# Exploring an antibody interface with ribosomal protein bS16

Our target is small ribosomal subunit protein bS16: MVVIRLARHGRKNFPFYKIVVSDSRFSVKKRFIERIGFFNPFSLVKEKKFNINIDRFQYWINKGAKPSDRTRNLISKFNSIDT

Our starting antibody Fv, with heavy (H:) and light (L:) chains each numbered sequentially, is: VH: EVQLVESGGDLVKPGGSLKLSCAASGFTFSEYDMSWVRQTPDKRLEWVATIESDSGSAYYPDSVKGRFTISRDNAKNTLYLQMSSLKSEDSAMYYCARELEVLVPSLAYWGQGTLVTVSA VL: DIVMTQSPSSLTVTAGEKVTMSCTSSQSLYRSNFNSNSLTWYQQKPGQPPKVLIYWAKKRNSGVPDRFTGSGSGTDFTLTISSVQAEDLAVYYCQNANPESATFGGGTKLELK

Folding the sequences together gives this model.
């Protein structure tokens, strides 16, 4: 199953997340199909804290990819406060 | 297939109350934000309320804020609209609607509507 | 609340003509985290619920013909139908698709001569 999920990167205590398309059977750190965005919880600049490529997200949704619960919640949070 | 079925529309007097329901099926209800939108007799569309998928936050236009309450029961796949202090300008067809996708909050799935008439 | 204003309120055209209609918002609809504008265009035919034509101002929804084009940014948006067909006769609505203020425009009715 193809999923859209957060892949944790960065250093201990300073995580940085890539928003990736991957096969749910593989570790997101090792194999993913495409990176389509990021979430940097430690960015002080709102525009650099979160970003997602709408076209690539919708393309994969149309191919049957499933967003993880964490990914859905993150997107929904930024839908509400991005102004 | 996504299905939304509204119910509870009725004729009520000004100052009255009414509770609308929307039964959802064909999708994982708890994953989507849901909205109520009404269409008045002159065909204008008016957004009435939105509730987030986890029931965390609800949003309303100034015209209904304080009078209407959107809620959801994710265990029952049901969306609600509690209306109070109803006015004649609240007369409309009330639609339950689901967003296209979490990243695309456009309202892609609509019910058939339930009619609310507020008249003396 | 964000006010969405559409013009004209109605258009009468001949089949095959190019049609342009306008939607303006009282505030910018640009969403920096998404690098796009949160503007949706709907088509509504009599007896039917609205149908999404264009989302994020410029992105054509699945199954929408190429003759429909969304353009604009910030506060000023345009829906263009390059060659109107009989099946395009409908009311067209714009909407700010931001969940916090999801207001609609007043609509533009498209009629054939």
């Amino acid at each position: 199953m193809v999923v859209i999920r957060l892949a944790r990167h960065g250093r201990k205590n300073f995580p940085f997340y890539k928003i990736v398309v991957s096969d749910s059977r593989f570790s997101v750190k090792k194999r993913f199909i495409e990176r389509i965005g990021f979430f940097n919880p430690f960015s002080l600049v709102k525009e650099k804290k979160f970003n997602i490529n709408i076209d690539r997200f919708q393309y994969w949704i149309n191919k049957g990819a499933k967003p993880s619960d964490r990914t859905r919640n993150l997107i929904s949070k930024f839908n509400s406060i991005d102004t | 297939e996504v299905q939304l079925v509204e119910s509870g529309g009725d004729l009520v007097k000004p100052g009255g109350s009414l509770k609308l329901s929307c039964a959802a099926s064909g999708f994982t209800f708890s994953e989507y934000d849901m909205s109520w939108v009404r269409q008045t007799p002159d065909k204008r569309l008016e957004w009435v309320a939105t509730i987030e998928s986890d029931s965390g936050s609800a949003y309303y236009p100034d015209s209904v804020k304080g009078r209407f309450t959107i809620s959801r029961d994710n265990a029952k796949n049901t969306l609600y609209l509690q209306m109070s202090s109803l006015k004649s300008e609240d007369s409309a067809m009330y639609y339950c609607a689901r967003e296209l996708e979490v990243l695309v909050p456009s309202l892609a799935y609509w019910g058939q509507g339930t009619l609310v008439t507020v008249s003396a | 609340d964000i006010v969405m204003t559409q013009s004209p309120s109605s258009l009468t055209v001949t089949a095959g003509e190019k049609v342009t209609m306008s939607c303006t918002s009282s505030q910018s609809l640009y969403r920096s985290n998404f690098n796009s504008n949160s503007l949706t265009w709907y088509q509504q035919k009599p007896g039917q619920p609205p149908k999404v034509l264009i989302y994020w101002a410029k992105k054509r929804n699945s199954g929408v013909p190429d003759r429909f084009t969304g353009s604009g940014s910030g506060t000023d948006f345009t829906l263009t139908i390059s060659s109107v067909q009989a099946e395009d006769l409908a009311v067209y609505y714009c909407q700010n698709a931001n969940p916090e203020s999801a207001t609609f425009g007043g609509g533009t009715k498209l009629e054939l001569k």

Every structure and every effect on binding you will meet here comes from a computer's assessment of the interface, with nothing measured.

## CDR-H3, CDR-L1 and their surroundings

Let's begin with H:p.Leu103Pro. In the starting design, our first baseline, this CDR-H3 leucine rests against Ile52, Ile54, Phe57 and Ile75 of the target, whose residues carry no prefix. The substitution is predicted to be harmful. No reliable pose emerges, but proline may bend the loop away from this hydrophobic patch.

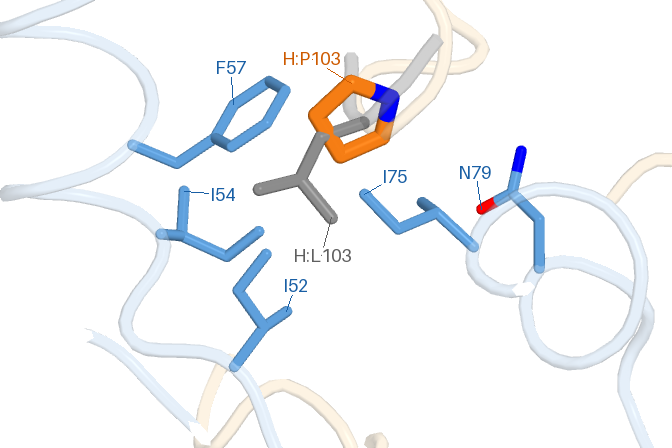
Here is H:p.Leu103Pro, with the old side chain gray, the new one orange, and target residues including Ile54 and Phe57 blue. In every panel, a dashed line is a polar contact in that particular model; the text goes by what most predictions agree on, which may be fewer bonds.

Now take L:p.Asn33Asp in CDR-L1. The asparagine hydrogen-bonds to the backbone of Lys46 and Phe50, touches Phe50 and Phe78, and bonds through its own backbone to Asn51. This variant is predicted to be severely damaging. Its placement is uncertain; plausibly, a negative charge sits badly beside backbone carbonyls.

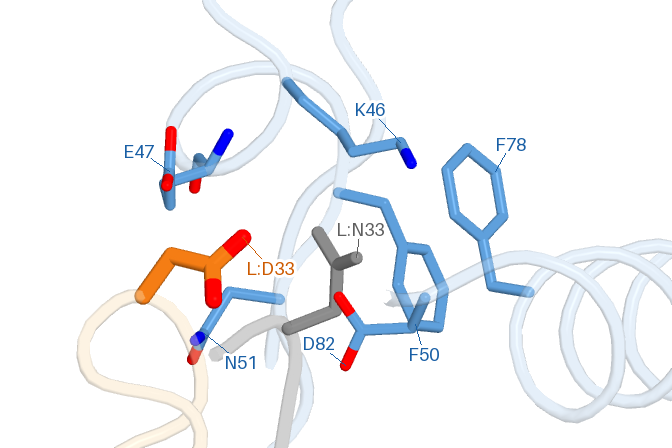
L:p.Asn33Asp is laid onto the earlier pose, near target Lys46, Phe50 and Asn51.

What about H:p.Leu103Phe, which puts a ring where leucine meets Phe57 and the three isoleucines? The prediction is that it is harmful. We have no dependable pose, though the ring may be too bulky for the space.

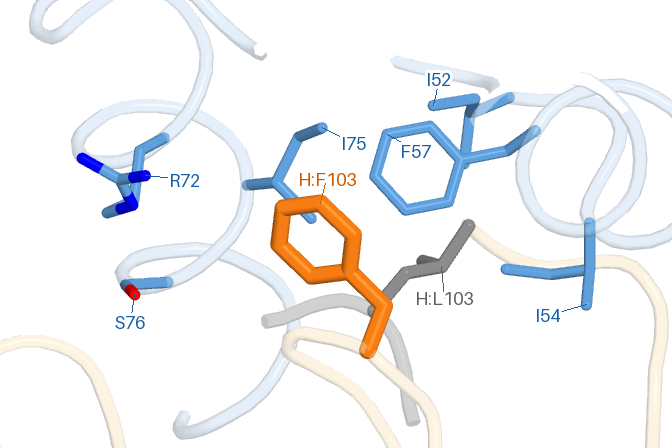
H:p.Leu103Phe appears with target Ile52, Ile54, Phe57 and Ile75.

In CDR-H1, H:p.Tyr32Phe removes the hydroxyl from a tyrosine with no consistent target contact. It is predicted to be harmless, with no real gain, so the baseline stands. Phenylalanine makes no lasting contact either, which probably explains the indifference.

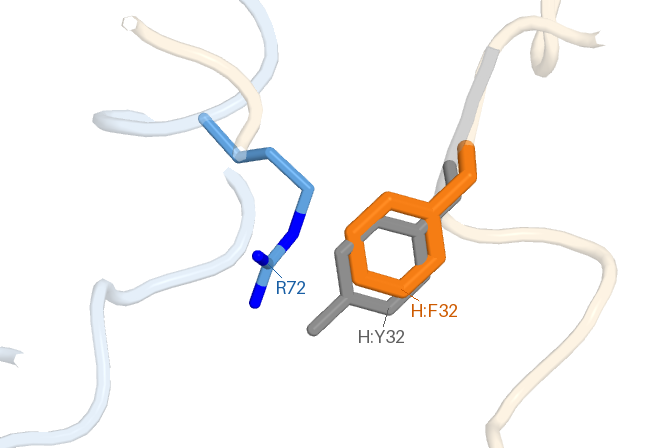
H:p.Tyr32Phe is shown with target Arg72.

Next comes L:p.Phe34Val. This CDR-L1 ring nestles among Phe50, Ile52, Ile54, Phe78 and Asn79. Replacing it is predicted to be very harmful. The complex is left poorly defined, and I suspect valine is too short to span that largely hydrophobic surface.

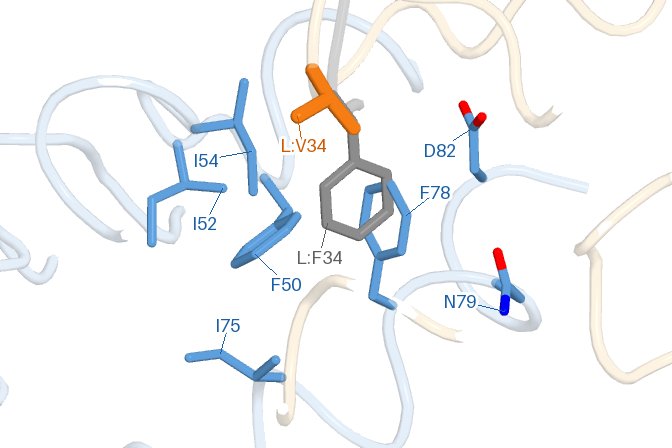
L:p.Phe34Val appears among target Phe50, Ile52, Ile54 and Phe78.

Two residues along, L:p.Ser36Thr adds a methyl group to a serine that only grazes Ile54. It is predicted to be highly damaging. There is no trustworthy pose, and so faint a contact does not explain so large an effect.

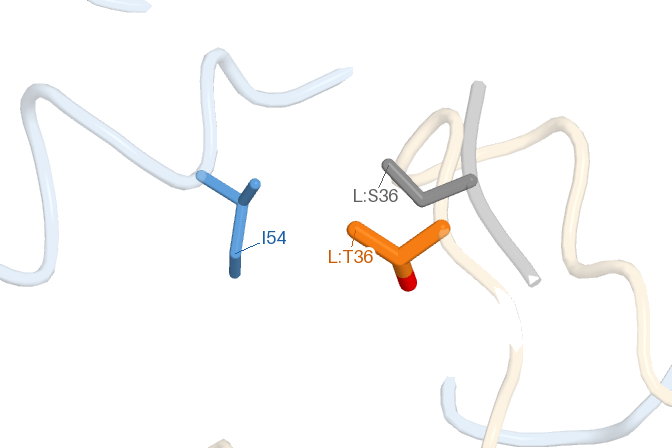
L:p.Ser36Thr is drawn beside target Ile54.

With H:p.Leu103Gln, we offer a polar side chain to the leucine's partners, Ile52, Ile54, Phe57 and Ile75. This is predicted to be tolerated, about level with the baseline, so leucine stays. Glutamine still touches Ile54 and Phe57 and hydrogen-bonds to Gln58, while CDR-L1 rearranges its bonds around Asn51 and Ile52. The new polar contacts may offset the lost packing.

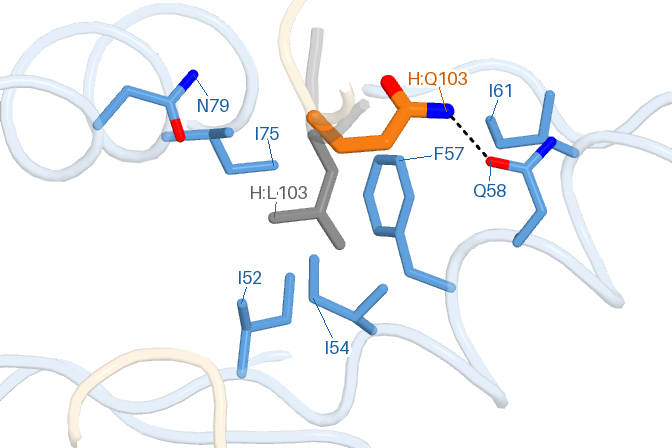
H:p.Leu103Gln is shown with target Ile54, Phe57 and Gln58.

Back at the serine that brushes Ile54, L:p.Ser36Met brings a long, flexible side chain. The predicted effect is very harmful, and no clear binding arrangement appears. Since threonine and methionine are both larger than serine, perhaps the loop needs a small residue here to hold its shape.

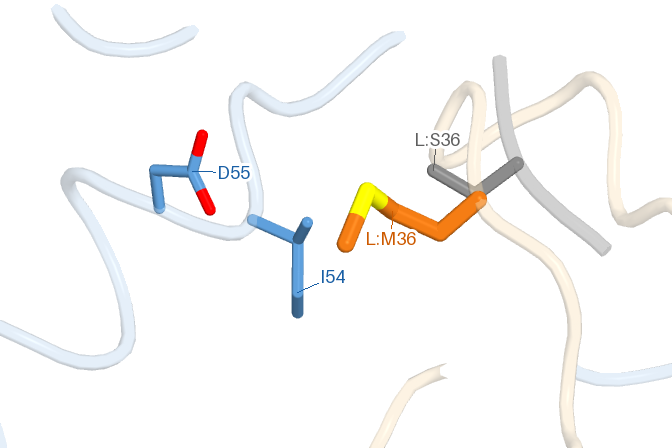
L:p.Ser36Met appears with target Ile54 and Asp55.

## The CDR-H3 edge near target Gln58

Consider H:p.Val104Trp, at a valine that only just reaches Gln58. It is predicted to be damaging. Without a settled pose, we can only guess that the large indole crowds the loop or the target helix.

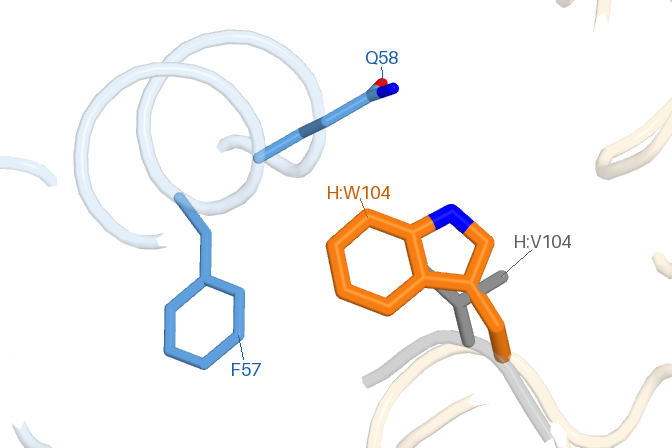
H:p.Val104Trp is drawn with target Phe57 and Gln58.

Nearby, H:p.Glu101Asn replaces a glutamate that leans on Phe57 and Ile61 and forms a salt bridge with Arg72. This is predicted to be strongly advantageous, and it becomes our baseline. Asparagine trades those contacts for a hydrogen bond to Gln58. Why might that pay? Holding a charge against hydrophobic residues may cost more than the salt bridge returns, and a shorter, neutral amide would avoid that cost.

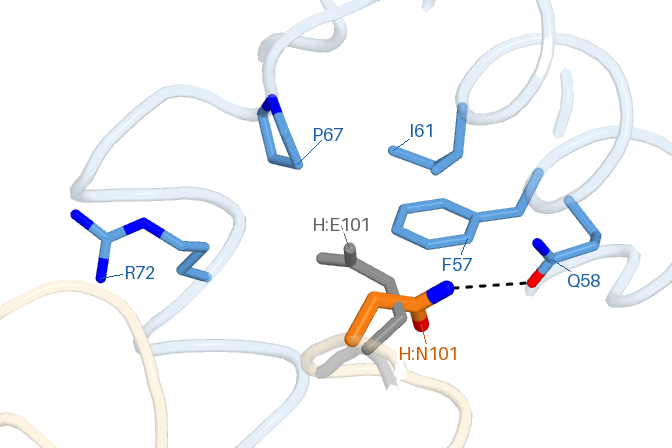
H:p.Glu101Asn appears with target Phe57, Gln58, Ile61 and Arg72.

## The light-chain flank

Carrying H:Asn101 forward, we try L:p.Trp56Val, where a CDR-L2 tryptophan lies against Ile54. The variant is predicted to be harmful. Valine still reaches Ile54, but L:Lys59 no longer does, and contacts shift around Ile75, Asn79 and Ser80. The smaller side chain probably covers Ile54 less fully.

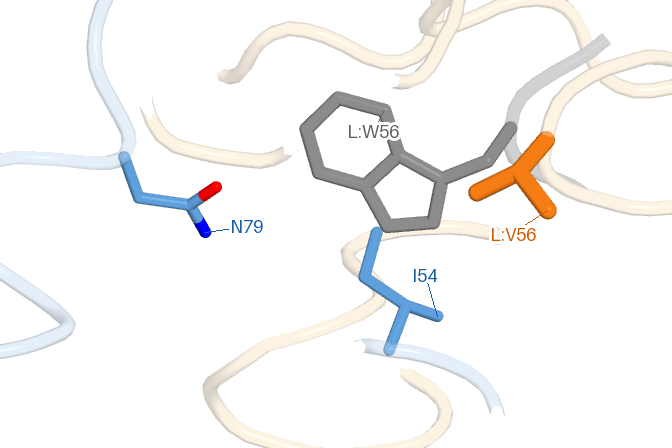
L:p.Trp56Val is shown with target Ile54 and Asn79.

Then L:p.Asn33Ser revisits the asparagine that bonds to the backbone of Lys46 and Phe50. It is predicted to be harmless, but brings no advantage and is not kept. Serine retains only the contact with Phe78 and adds a backbone hydrogen bond to Asp82. So the original bonds seem replaceable, which points toward charge as aspartate's problem.

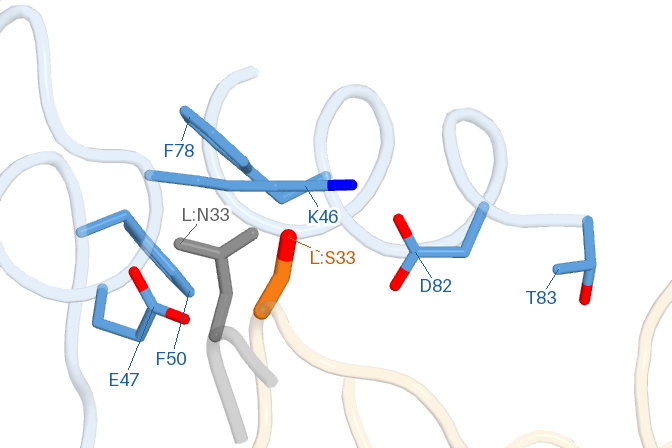
L:p.Asn33Ser appears with target Lys46, Phe50, Phe78 and Asp82.

## Around the target's Ile75, Phe78 and Asn79

Now H:p.Leu103Val shortens the leucine facing Ile52, Ile54, Phe57 and Ile75. It is predicted to be tolerated, with little net change, and the baseline keeps leucine. Valine lets go of Ile54, while L:Phe34 picks it up, H:Val102 reaches Phe57 and H:Val104 meets Gln58. These shifts may simply cancel.

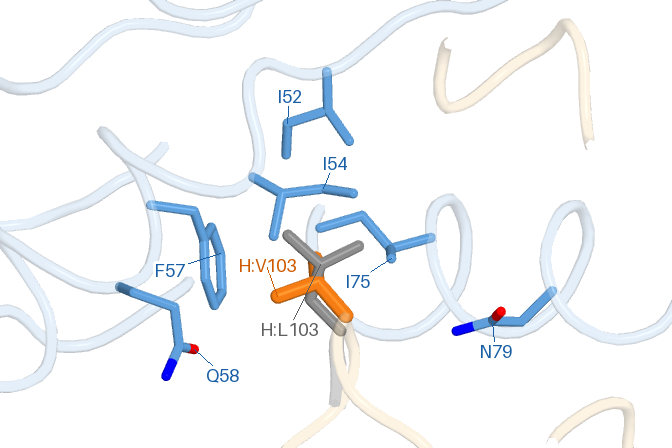
H:p.Leu103Val is drawn with target Ile52, Ile54, Phe57, Gln58 and Ile75.

Further along the loop, H:p.Pro105Gln replaces a proline that scarcely meets Asn79. This one is predicted to be helpful, and it joins H:Asn101 in the baseline. Glutamine both rests against Asn79 and hydrogen-bonds to it, probably because it has the reach and the polar group that proline lacks.

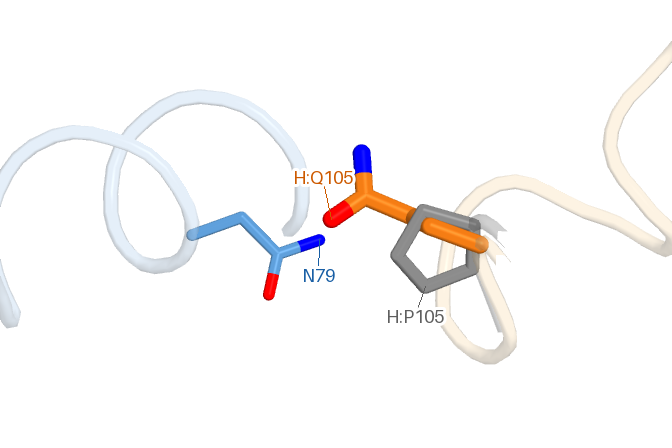
H:p.Pro105Gln appears beside target Asn79.

Across in CDR-L1, L:p.Phe34Asp swaps an acid for the ring now touching Phe50, Ile52, Phe78 and Asn79. It is predicted to be severely damaging. No convincing pose results; aspartate presumably gives up the packing and presses a charge against a greasy surface.

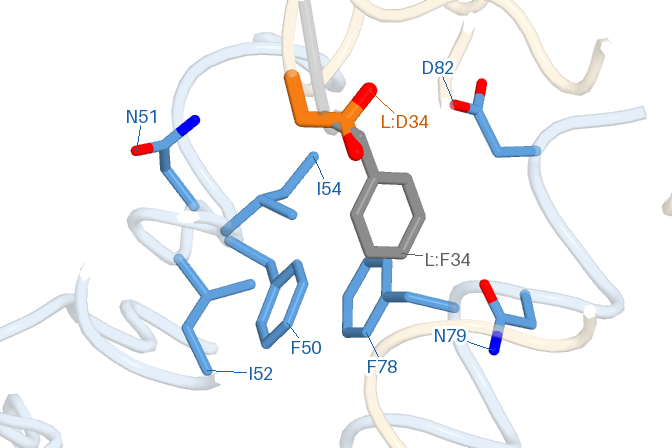
L:p.Phe34Asp is laid onto the earlier pose, among target Phe50, Ile52, Phe78 and Asn79.

We return to H:p.Leu103Val, now with H:Gln105 present and the leucine still contacting Ile52, Ile54, Phe57 and Ile75. The substitution is predicted to be advantageous, and enters the baseline. Valine keeps all those partners except Ile52. Meanwhile L:Phe34 leaves Asn79 and gains Ile54 and Ile75, and L:Glu100 meets Ser80. Replacing the nearby proline may let the loop settle differently around valine, so a neutral substitution can deserve another look once its neighbors change.

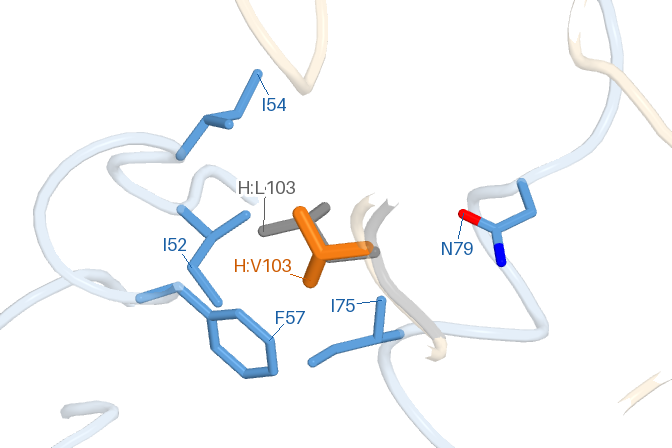
H:p.Leu103Val is shown with target Ile52, Ile54, Phe57, Ile75 and Asn79.

What if the CDR-L1 ring grows? L:p.Phe34Trp alters the residue now covering Phe50, Ile52, Ile54, Ile75 and Phe78. It is predicted to be harmful. Tryptophan keeps these contacts and adds a hydrogen bond to the Phe78 backbone, but H:Gln105 loses its bond to Asn79, and L:Asn33 its bonds to Lys46 and Phe50. The extra bulk seems to displace other parts of the interface.

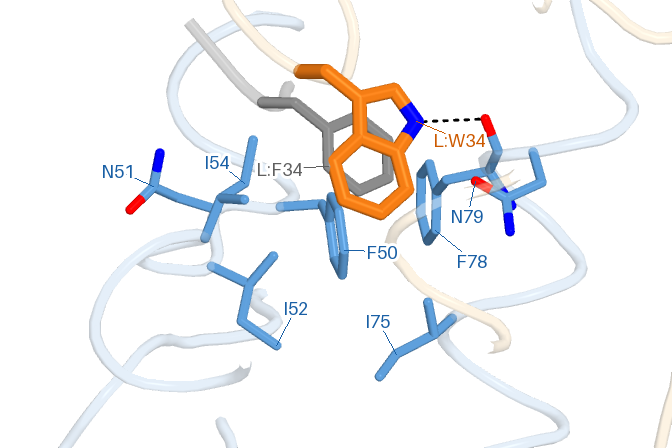
L:p.Phe34Trp appears among target Phe50, Ile52, Ile54, Ile75 and Phe78.

In the same loop, L:p.Arg31Ile replaces an arginine that lies along Asn79 and hydrogen-bonds to the backbone of Phe78 and Asn79. The change is predicted to be highly damaging. The pose is unresolved, but isoleucine's side chain cannot donate hydrogen bonds, so an anchor at the end of the target helix is probably lost.

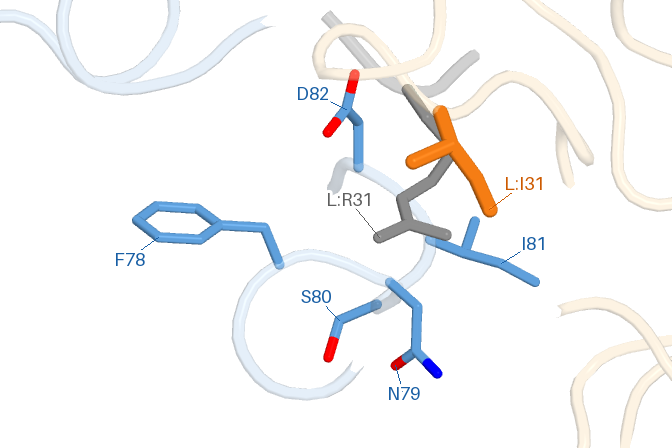
L:p.Arg31Ile is drawn with target Phe78, Asn79 and Ser80.

## The interface as a whole

Our best design carries H:p.Glu101Asn, H:p.Leu103Val and H:p.Pro105Gln, a combination predicted to be strongly advantageous over the start.

Here is its sequence: VH: EVQLVESGGDLVKPGGSLKLSCAASGFTFSEYDMSWVRQTPDKRLEWVATIESDSGSAYYPDSVKGRFTISRDNAKNTLYLQMSSLKSEDSAMYYCARELNVVVQSLAYWGQGTLVTVSA VL: DIVMTQSPSSLTVTAGEKVTMSCTSSQSLYRSNFNSNSLTWYQQKPGQPPKVLIYWAKKRNSGVPDRFTGSGSGTDFTLTISSVQAEDLAVYYCQNANPESATFGGGTKLELK

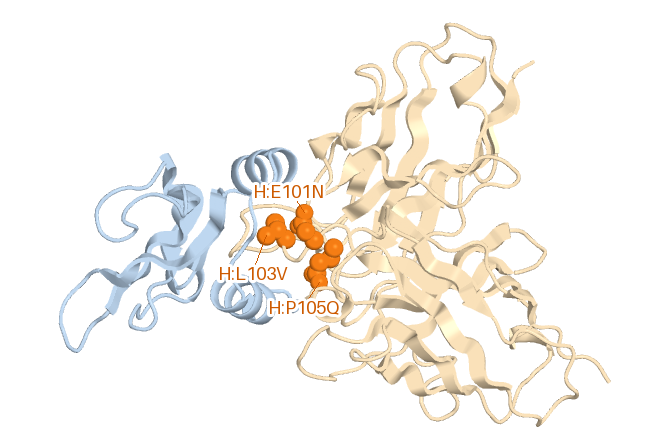
The whole final complex shows the target in pale blue, the binder in pale orange, and the side chains that differ from the start as orange spheres.

So what does bS16 want from a binder? The predictions favor well-fitted hydrophobic cover over its Phe50, Ile52, Ile54, Phe57, Ile75 and Phe78. That means phenylalanine at L:34, tryptophan over valine at L:56, and a modest side chain at H:103, where valine leads once H:Asn101 and H:Gln105 are both present.

Around that core, they favor hydrogen-bonding partners: neutral H:Asn101 for Gln58, H:Gln105 for Asn79, and L:Arg31 for the backbone of Phe78 and Asn79. At L:33, either asparagine or serine serves.

And they steer us away from aspartate at L:33 or L:34, a smaller or larger residue at L:34, anything bigger than serine at L:36, isoleucine at L:31, proline or phenylalanine at H:103, and tryptophan at H:104.